Student: The target is TATA-box-binding protein: MAEQGLEGSQPVDLKKHPSGIVPTLQNIVSTVNLDCKLDLKAIALQARNAEYNPKRFAAVIMRIREPKTTALIFASGKMVCTGAKSEQQSKLAARKYARIIQKLGFPAQFKDFKIQNIVGSCDVKFPIRLEGLAYSHGAFSSYEPELFPGLIYRMKQPKIVLLIFVSGKIVLTGAKVRGETYEAFENIYPVLTEFRKNQQWPIEINTIFGGSCNSLQSGEKQPSASSARMMLLAFGGSNIRLLFVAINVVRVGISISRAKP

The starting minibinder is: NSSSSSIEEDVEAMAEYFPVRRRMLMELPDFDSDKFVRHLFRLREIFKRLSPEMKKAFKILVEELLSIELGPEVGKFIKEELLKE

In silico complex, binder last:
Amino acid sequence: MAEQGLEGSQPVDLKKHPSGIVPTLQNIVSTVNLDCKLDLKAIALQARNAEYNPKRFAAVIMRIREPKTTALIFASGKMVCTGAKSEQQSKLAARKYARIIQKLGFPAQFKDFKIQNIVGSCDVKFPIRLEGLAYSHGAFSSYEPELFPGLIYRMKQPKIVLLIFVSGKIVLTGAKVRGETYEAFENIYPVLTEFRKNQQWPIEINTIFGGSCNSLQSGEKQPSASSARMMLLAFGGSNIRLLFVAINVVRVGISISRAKP
Amino acid sequence: NSSSSSIEEDVEAMAEYFPVRRRMLMELPDFDSDKFVRHLFRLREIFKRLSPEMKKAFKILVEELLSIELGPEVGKFIKEELLKE
């Protein structure tokens, strides 16, 4: 099973990955219930690789080198494991943290282990016309380059969030199994190729045929914010609008004099 | 004006949020837990400076951001733990 990709070793299995590209798993987030109450101050005093500052964050932050990971450990006995590069490594790391807690004298169990998120990435090796993609796929896309240089694509099936950059670099997040990461990439790949950026603008396509009689400039793109920002603007509470306007004033980069009040 | 100092602090605090959000999203493909934890602490510092109304909006923003990083269940949980009053 080729879970870490095939870079530099063997040809990509085109039956599994028709694009010829296999996203690399970059981060696995998992949880487990240690099913006991924990004295976090005691853990921080006894463990060599633990940090605890409850004024900043109510969790012990613990690290191990192999698999290289970080655990967030809560007094309730809930634990979050981050940083592993595979599901197997995440589970192994979580078990090592549970063993450390047991050795410190707590009756830690290993209950309800669950993979909560998989982050993958890849590079299609060509630039992408994000404005065109966002316009064509507006129902799924949030693209506001002043706030974030990537297009945020919210795929419905599988339910995956993609970050798509002009460079051709792609980030995929939201999967609970790696097959969802792979499927989402295969689904987006034809769209990426359709919006491949060239060195010259395709103005003749826009003006000669499709755009001459129906080029509604007002509807072609949304200079849309990220999903969070778009939600804030769409729901429009006066305090939230004032906050958005005030942020622009503080930054000076987006002049309120150019925005409609 | 007590209201004006609260508004000015909200503006300054939120201006600090967007650079943090940008960095966290840019770092997704090269996840580094030390950087991630430092960003959590920074989000907590921003939160503490916000007015009660802006704190509600900020919780929504942070939950969405953390859900992208950690998944919806963990993102919600960490937001609740991080942004306690």

Every structure and binding outcome here is a prediction from modelling, not a measurement.

The first mutant carries R22V and G71M. Binder Arg22 grazes target Leu147, Phe148 and Pro149, while binder Gly71 grazes target Gln116 and Asn117. What outcome would you anticipate?

Tutor: A large predicted decline, with no reliable bound structure. Gly71 sits in a loop that may need its flexibility, but either mutation could be responsible.

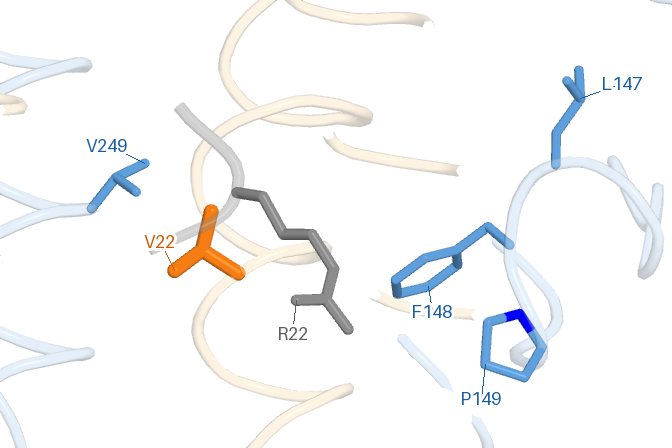
R22V beside target Leu147, Phe148 and Pro149, with the old side chain gray, the new one orange and target residues blue. In every panel, a dashed line is a polar contact in that particular model; the text counts only contacts that most of the models share.

Student: Next come M14E, F41I and I68L. Binder Met14 has no steady contact, Phe41 rests against target Arg56, Phe57 and Ile61, and Ile68 makes a backbone hydrogen bond to target Thr173. Enhancing, neutral or detrimental?

Tutor: Detrimental, by prediction, and the binder's placement is uncertain. Isoleucine may cover less surface than the ring at 41, though the three mutations cannot be separated.

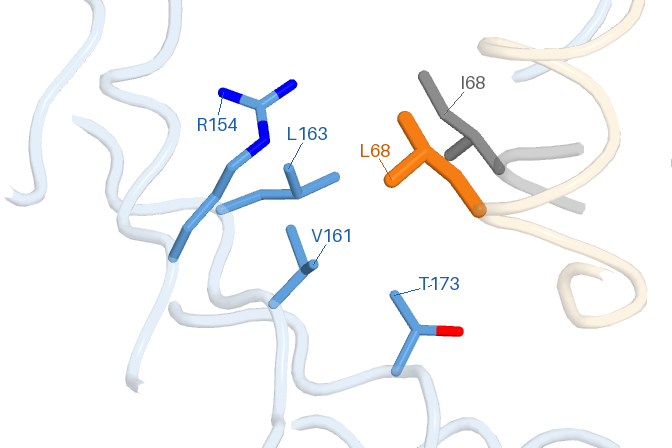
I68L near target Arg154, Val161, Leu163 and Thr173.

Student: Take F41Y, at that same ring in helix 2, with E53Q in helix 3, where binder Glu53 has no lasting contact. How is the favourability of binding affected?

Tutor: It is predicted to rise sharply, and this mutant becomes the parent. The binder shifts, and Tyr41 hydrogen-bonds to target Glu51 while still lying against Arg56. Tyrosine plausibly suits this spot by keeping the ring and adding a hydroxyl. Gln53 makes no steady contact, but may still contribute.

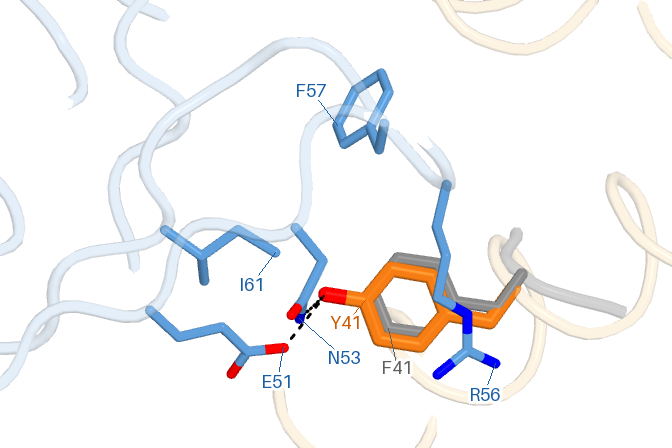
F41Y among target Glu51, Arg56, Phe57 and Ile61.

Student: Suppose F18L and Y41R were present. Binder Phe18 has no steady contact in this parent, and Tyr41 engages target Glu51 and Arg56. Would it become a poorer binder?

Tutor: Yes, a poorer one is expected. In a shifted pose, Leu18 brushes target Val250. Arg41 forms a salt bridge with Glu51 but also lies against the positive Arg56, so repulsion may offset the attraction.

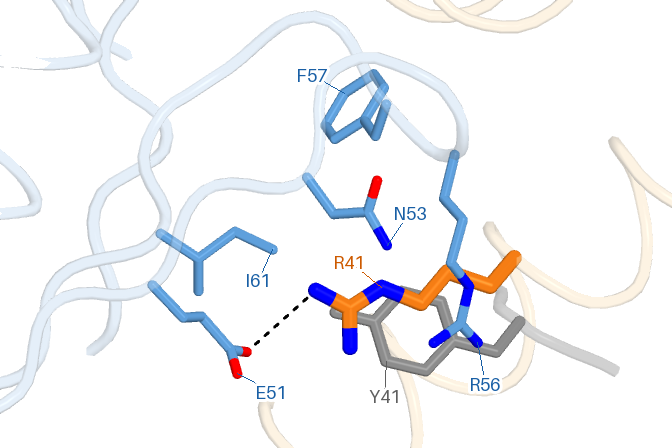
Y41R near target Glu51, Arg56 and Phe57.

Student: Binder Glu45 lightly touches target Arg56, and binder Lys56 has no regular partner. Do E45R and K56L strengthen the hold?

Tutor: No, predicted binding gets weaker. The binder moves and its Ile68 gains packing against target Thr173, while Leu56 finds no partner. Arg45 puts another positive charge near target Arg56, a likely cost.

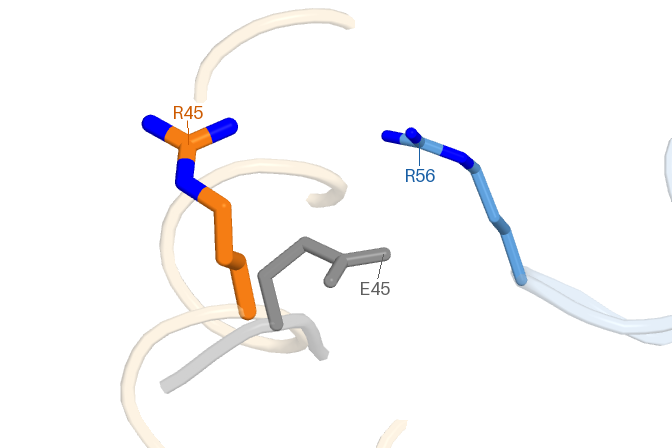
E45R beside target Arg56.

Student: Binder Ser33 touches and hydrogen-bonds to target Thr70, and Leu82, in helix 4, leans on target Phe57. What would you anticipate from S33D and L82F?

Tutor: A steep predicted decline. Both new residues keep those contacts, and as the binder shifts, its Pro29 gains a backbone hydrogen bond to target Gln26. The contacts don't explain the loss.

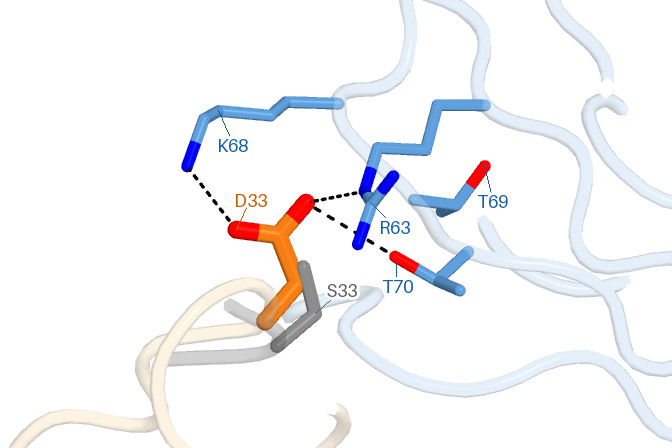
S33D near target Arg63, Lys68 and Thr70.

Student: Now E69F and F77Q. Binder Glu69 makes a backbone hydrogen bond to target Asn117, and Phe77 lies against target Phe74 and Lys78. How would you classify the effect?

Tutor: Strongly detrimental in the prediction, with no dependable pose. Glutamine probably replaces a ring poorly against Phe74, although E69F could also be at fault.

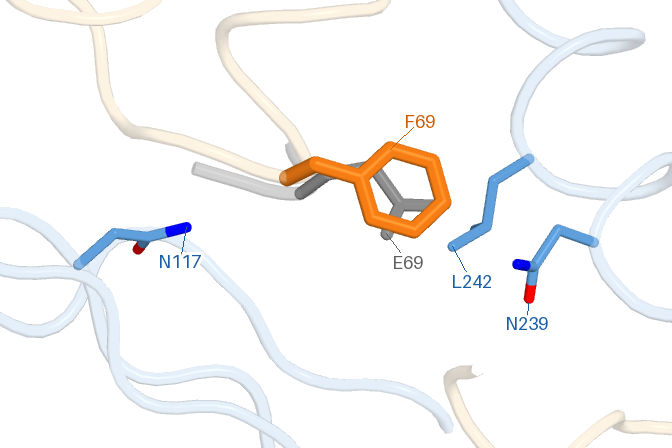
E69F near target Asn117, Asn239 and Leu242.

Student: In this parent, binder Glu64 has no steady contact and Leu82 meets target Phe57. What do E64R and L82N do to the favourability of binding?

Tutor: It drops a long way in the model. Arg64 only skims target Phe235 and Gly236. Asn82 still meets Phe57, but a polar amide probably suits that ring less well. The pose changes: binder Arg44 gains a hydrogen bond to the backbone of target Lys55, and Glu45 a salt bridge to target Arg56, while Leu28 leaves target Val119.

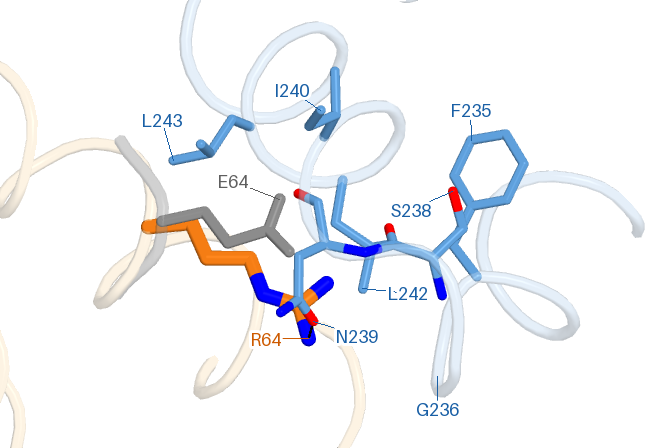
E64R near target Phe235, Gly236 and Asn239.

Student: Suppose we had E8Y and L70F. Binder Glu8 has no lasting contact, and Leu70 sits against target Val29. Would binding be poorer?

Tutor: Yes, much poorer by prediction, and no trustworthy complex emerges. Phenylalanine may fit awkwardly beside Val29, but E8Y clouds that inference.

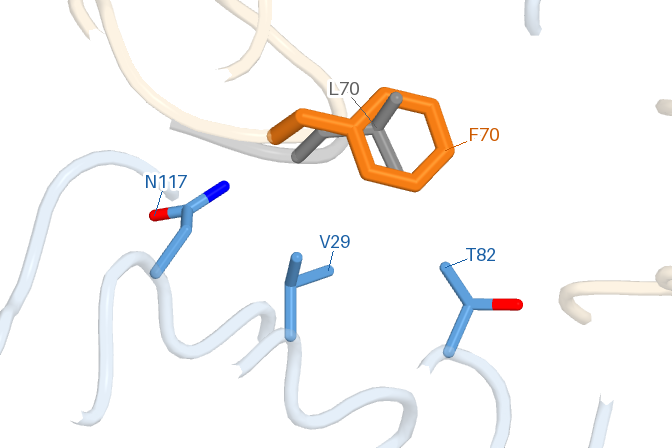
L70F near target Val29, Thr82 and Asn117.

Student: Next are A15E, P29L and K79M. Binder Pro29, at the end of helix 1, touches target Val171, while Ala15 and Lys79 have no steady partners. Is the hold strengthened?

Tutor: Yes, greatly, according to the prediction, so these join F41Y and E53Q in the new parent. Leu29 reaches target Phe165 as well as Val171, while Glu15 and Met79 make no steady contact. The binder shifts, losing Ser33's packing on target Thr70 and the hydrogen bonds from Ile68's backbone to target Asn117 and from Glu73 to target Gln116. Fuller coverage of a hydrophobic patch is a plausible reason for the gain, though P29L is never tested alone.

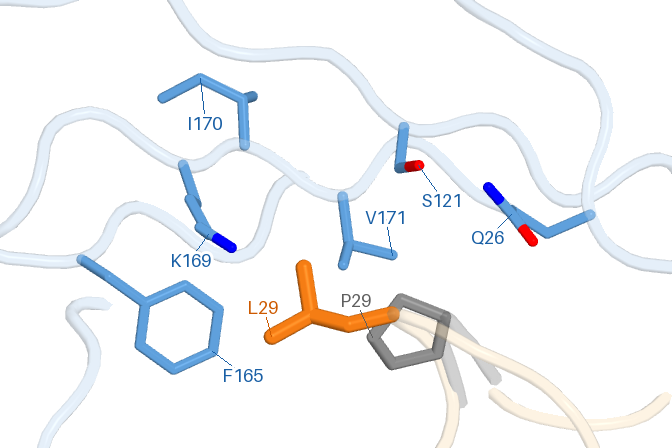
P29L beside target Phe165 and Val171.

Student: Binder Tyr41 now hydrogen-bonds to target Glu51 and rests on Arg56 and Phe57, and binder Leu70 still touches target Val29. What would you anticipate from Y41Q with L70F?

Tutor: A large predicted decline. Gln41 keeps only Arg56, while Phe70 stays on Val29. Binder Arg44 and Lys48 gain hydrogen bonds to the backbone of target Lys55, but the shift takes binder Phe31 off target Thr82. Losing tyrosine's ring and hydroxyl probably hurts, though L70F has now appeared in two declining mutants.

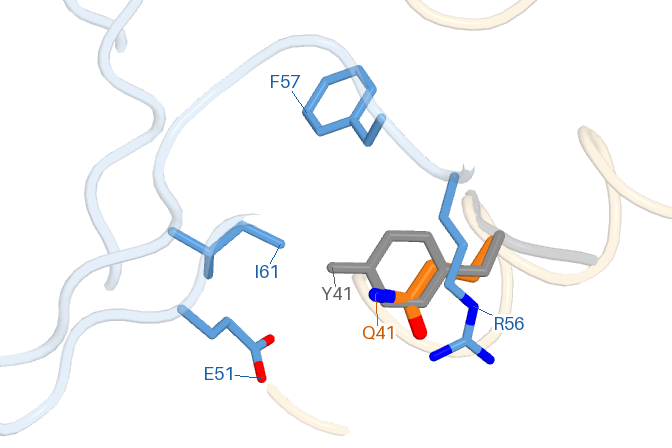
Y41Q near target Glu51, Arg56 and Phe57.

Student: Consider I7P, M26I and I60K. Binder Ile7 contacts target Val245, Met26 lies on target Phe148 and Phe165, and Ile60 has no steady contact. Enhancing, neutral or detrimental?

Tutor: Severely detrimental, as modelled. Pro7 loses its contact, Ile26 only grazes Phe148, Pro149 and Phe165, and Lys60 finds no partner. Binder Phe31 again slips off target Thr82. Branched isoleucine may lack methionine's reach, and proline may disturb helix 1.

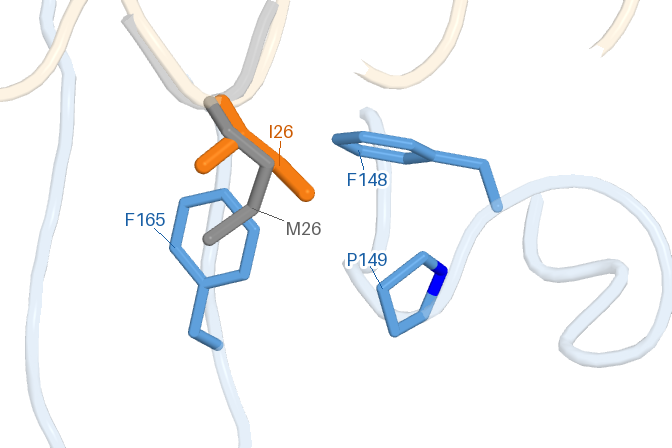
M26I beside target Phe148, Pro149 and Phe165.

Student: What about M26E, A57I and E69L? Binder Met26 covers those two target rings, Ala57 has no lasting contact, and Glu69's backbone bonds to target Asn117. How does the favourability of binding change?

Tutor: It is predicted to fall steeply, with no convincing bound arrangement. A charge at 26 would be costly to bury against aromatic rings, but the other mutations may share the blame.

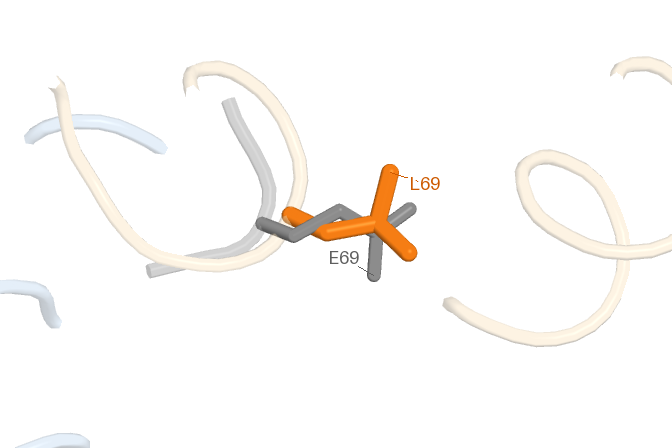
E69L, with no target residue close enough to be drawn.

Student: Suppose E16R, L25Q and L40I were present. Binder Glu16 has no steady partner, Leu25 nestles against target Phe148 and Leu163, and Leu40 grazes target Phe57. A poorer binder?

Tutor: Yes, a far poorer one is predicted. Arg16 makes no steady contact and Ile40 settles against Phe57, but Gln25 keeps only Phe148, and the shifted binder loses Phe31's contact with target Thr82. A polar side chain at 25 probably suits this greasy surface badly.

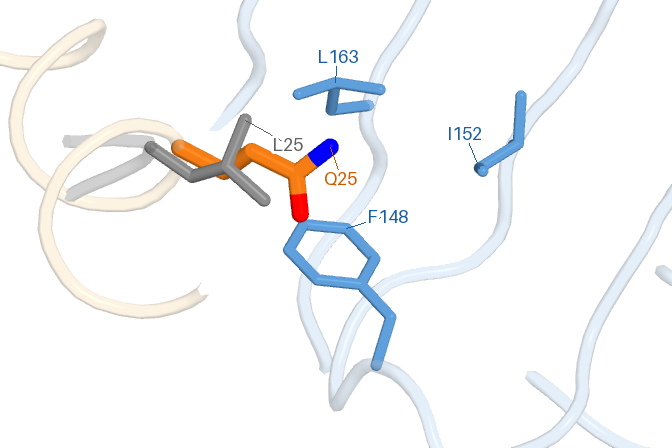
L25Q near target Phe148, Ile152 and Leu163.

Student: Which design comes out best overall?

Tutor: The parent carrying A15E, P29L, F41Y, E53Q and K79M. It is predicted to bind far better than the start, with a confidently modelled interface. Its sequence is: NSSSSSIEEDVEAMEEYFPVRRRMLMELLDFDSDKFVRHLYRLREIFKRLSPQMKKAFKILVEELLSIELGPEVGKFIMEELLKE

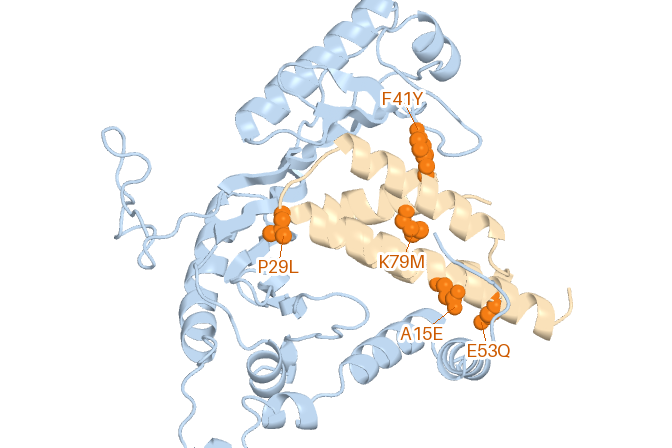
The final complex, with the target pale blue, the binder pale orange and side chains that differ from the start as orange spheres.

Student: What does this target want from a binder?

Tutor: The predictions favor broad hydrophobic coverage, though combined mutations leave individual credit uncertain. Binder Leu25, Met26, Leu28 and Leu29 cover target Phe148, Leu163, Phe165, Val119 and Val171, with Phe31 against target Asn27 and Thr82. Binder Leu70, Val74, Phe77, Ile78 and Leu82 cover target Val29, Val80, Phe74 and Phe57. At binder position 41, they favor tyrosine, with its ring on target Arg56 and Phe57 and a hydrogen bond to Glu51.

The final model also pairs binder Asp34, Glu64 and Glu73 with target Arg63, Arg154 and Lys114, and has hydrogen bonds from Ser33 to target Thr70 and from the backbone at 68 and 69 to target Thr173 and Asn117.

The predictions argue against added positive charge near target Arg56, polar side chains at binder positions 25, 26, 77 and 82, and, more tentatively, phenylalanine at 70 or replacing Gly71.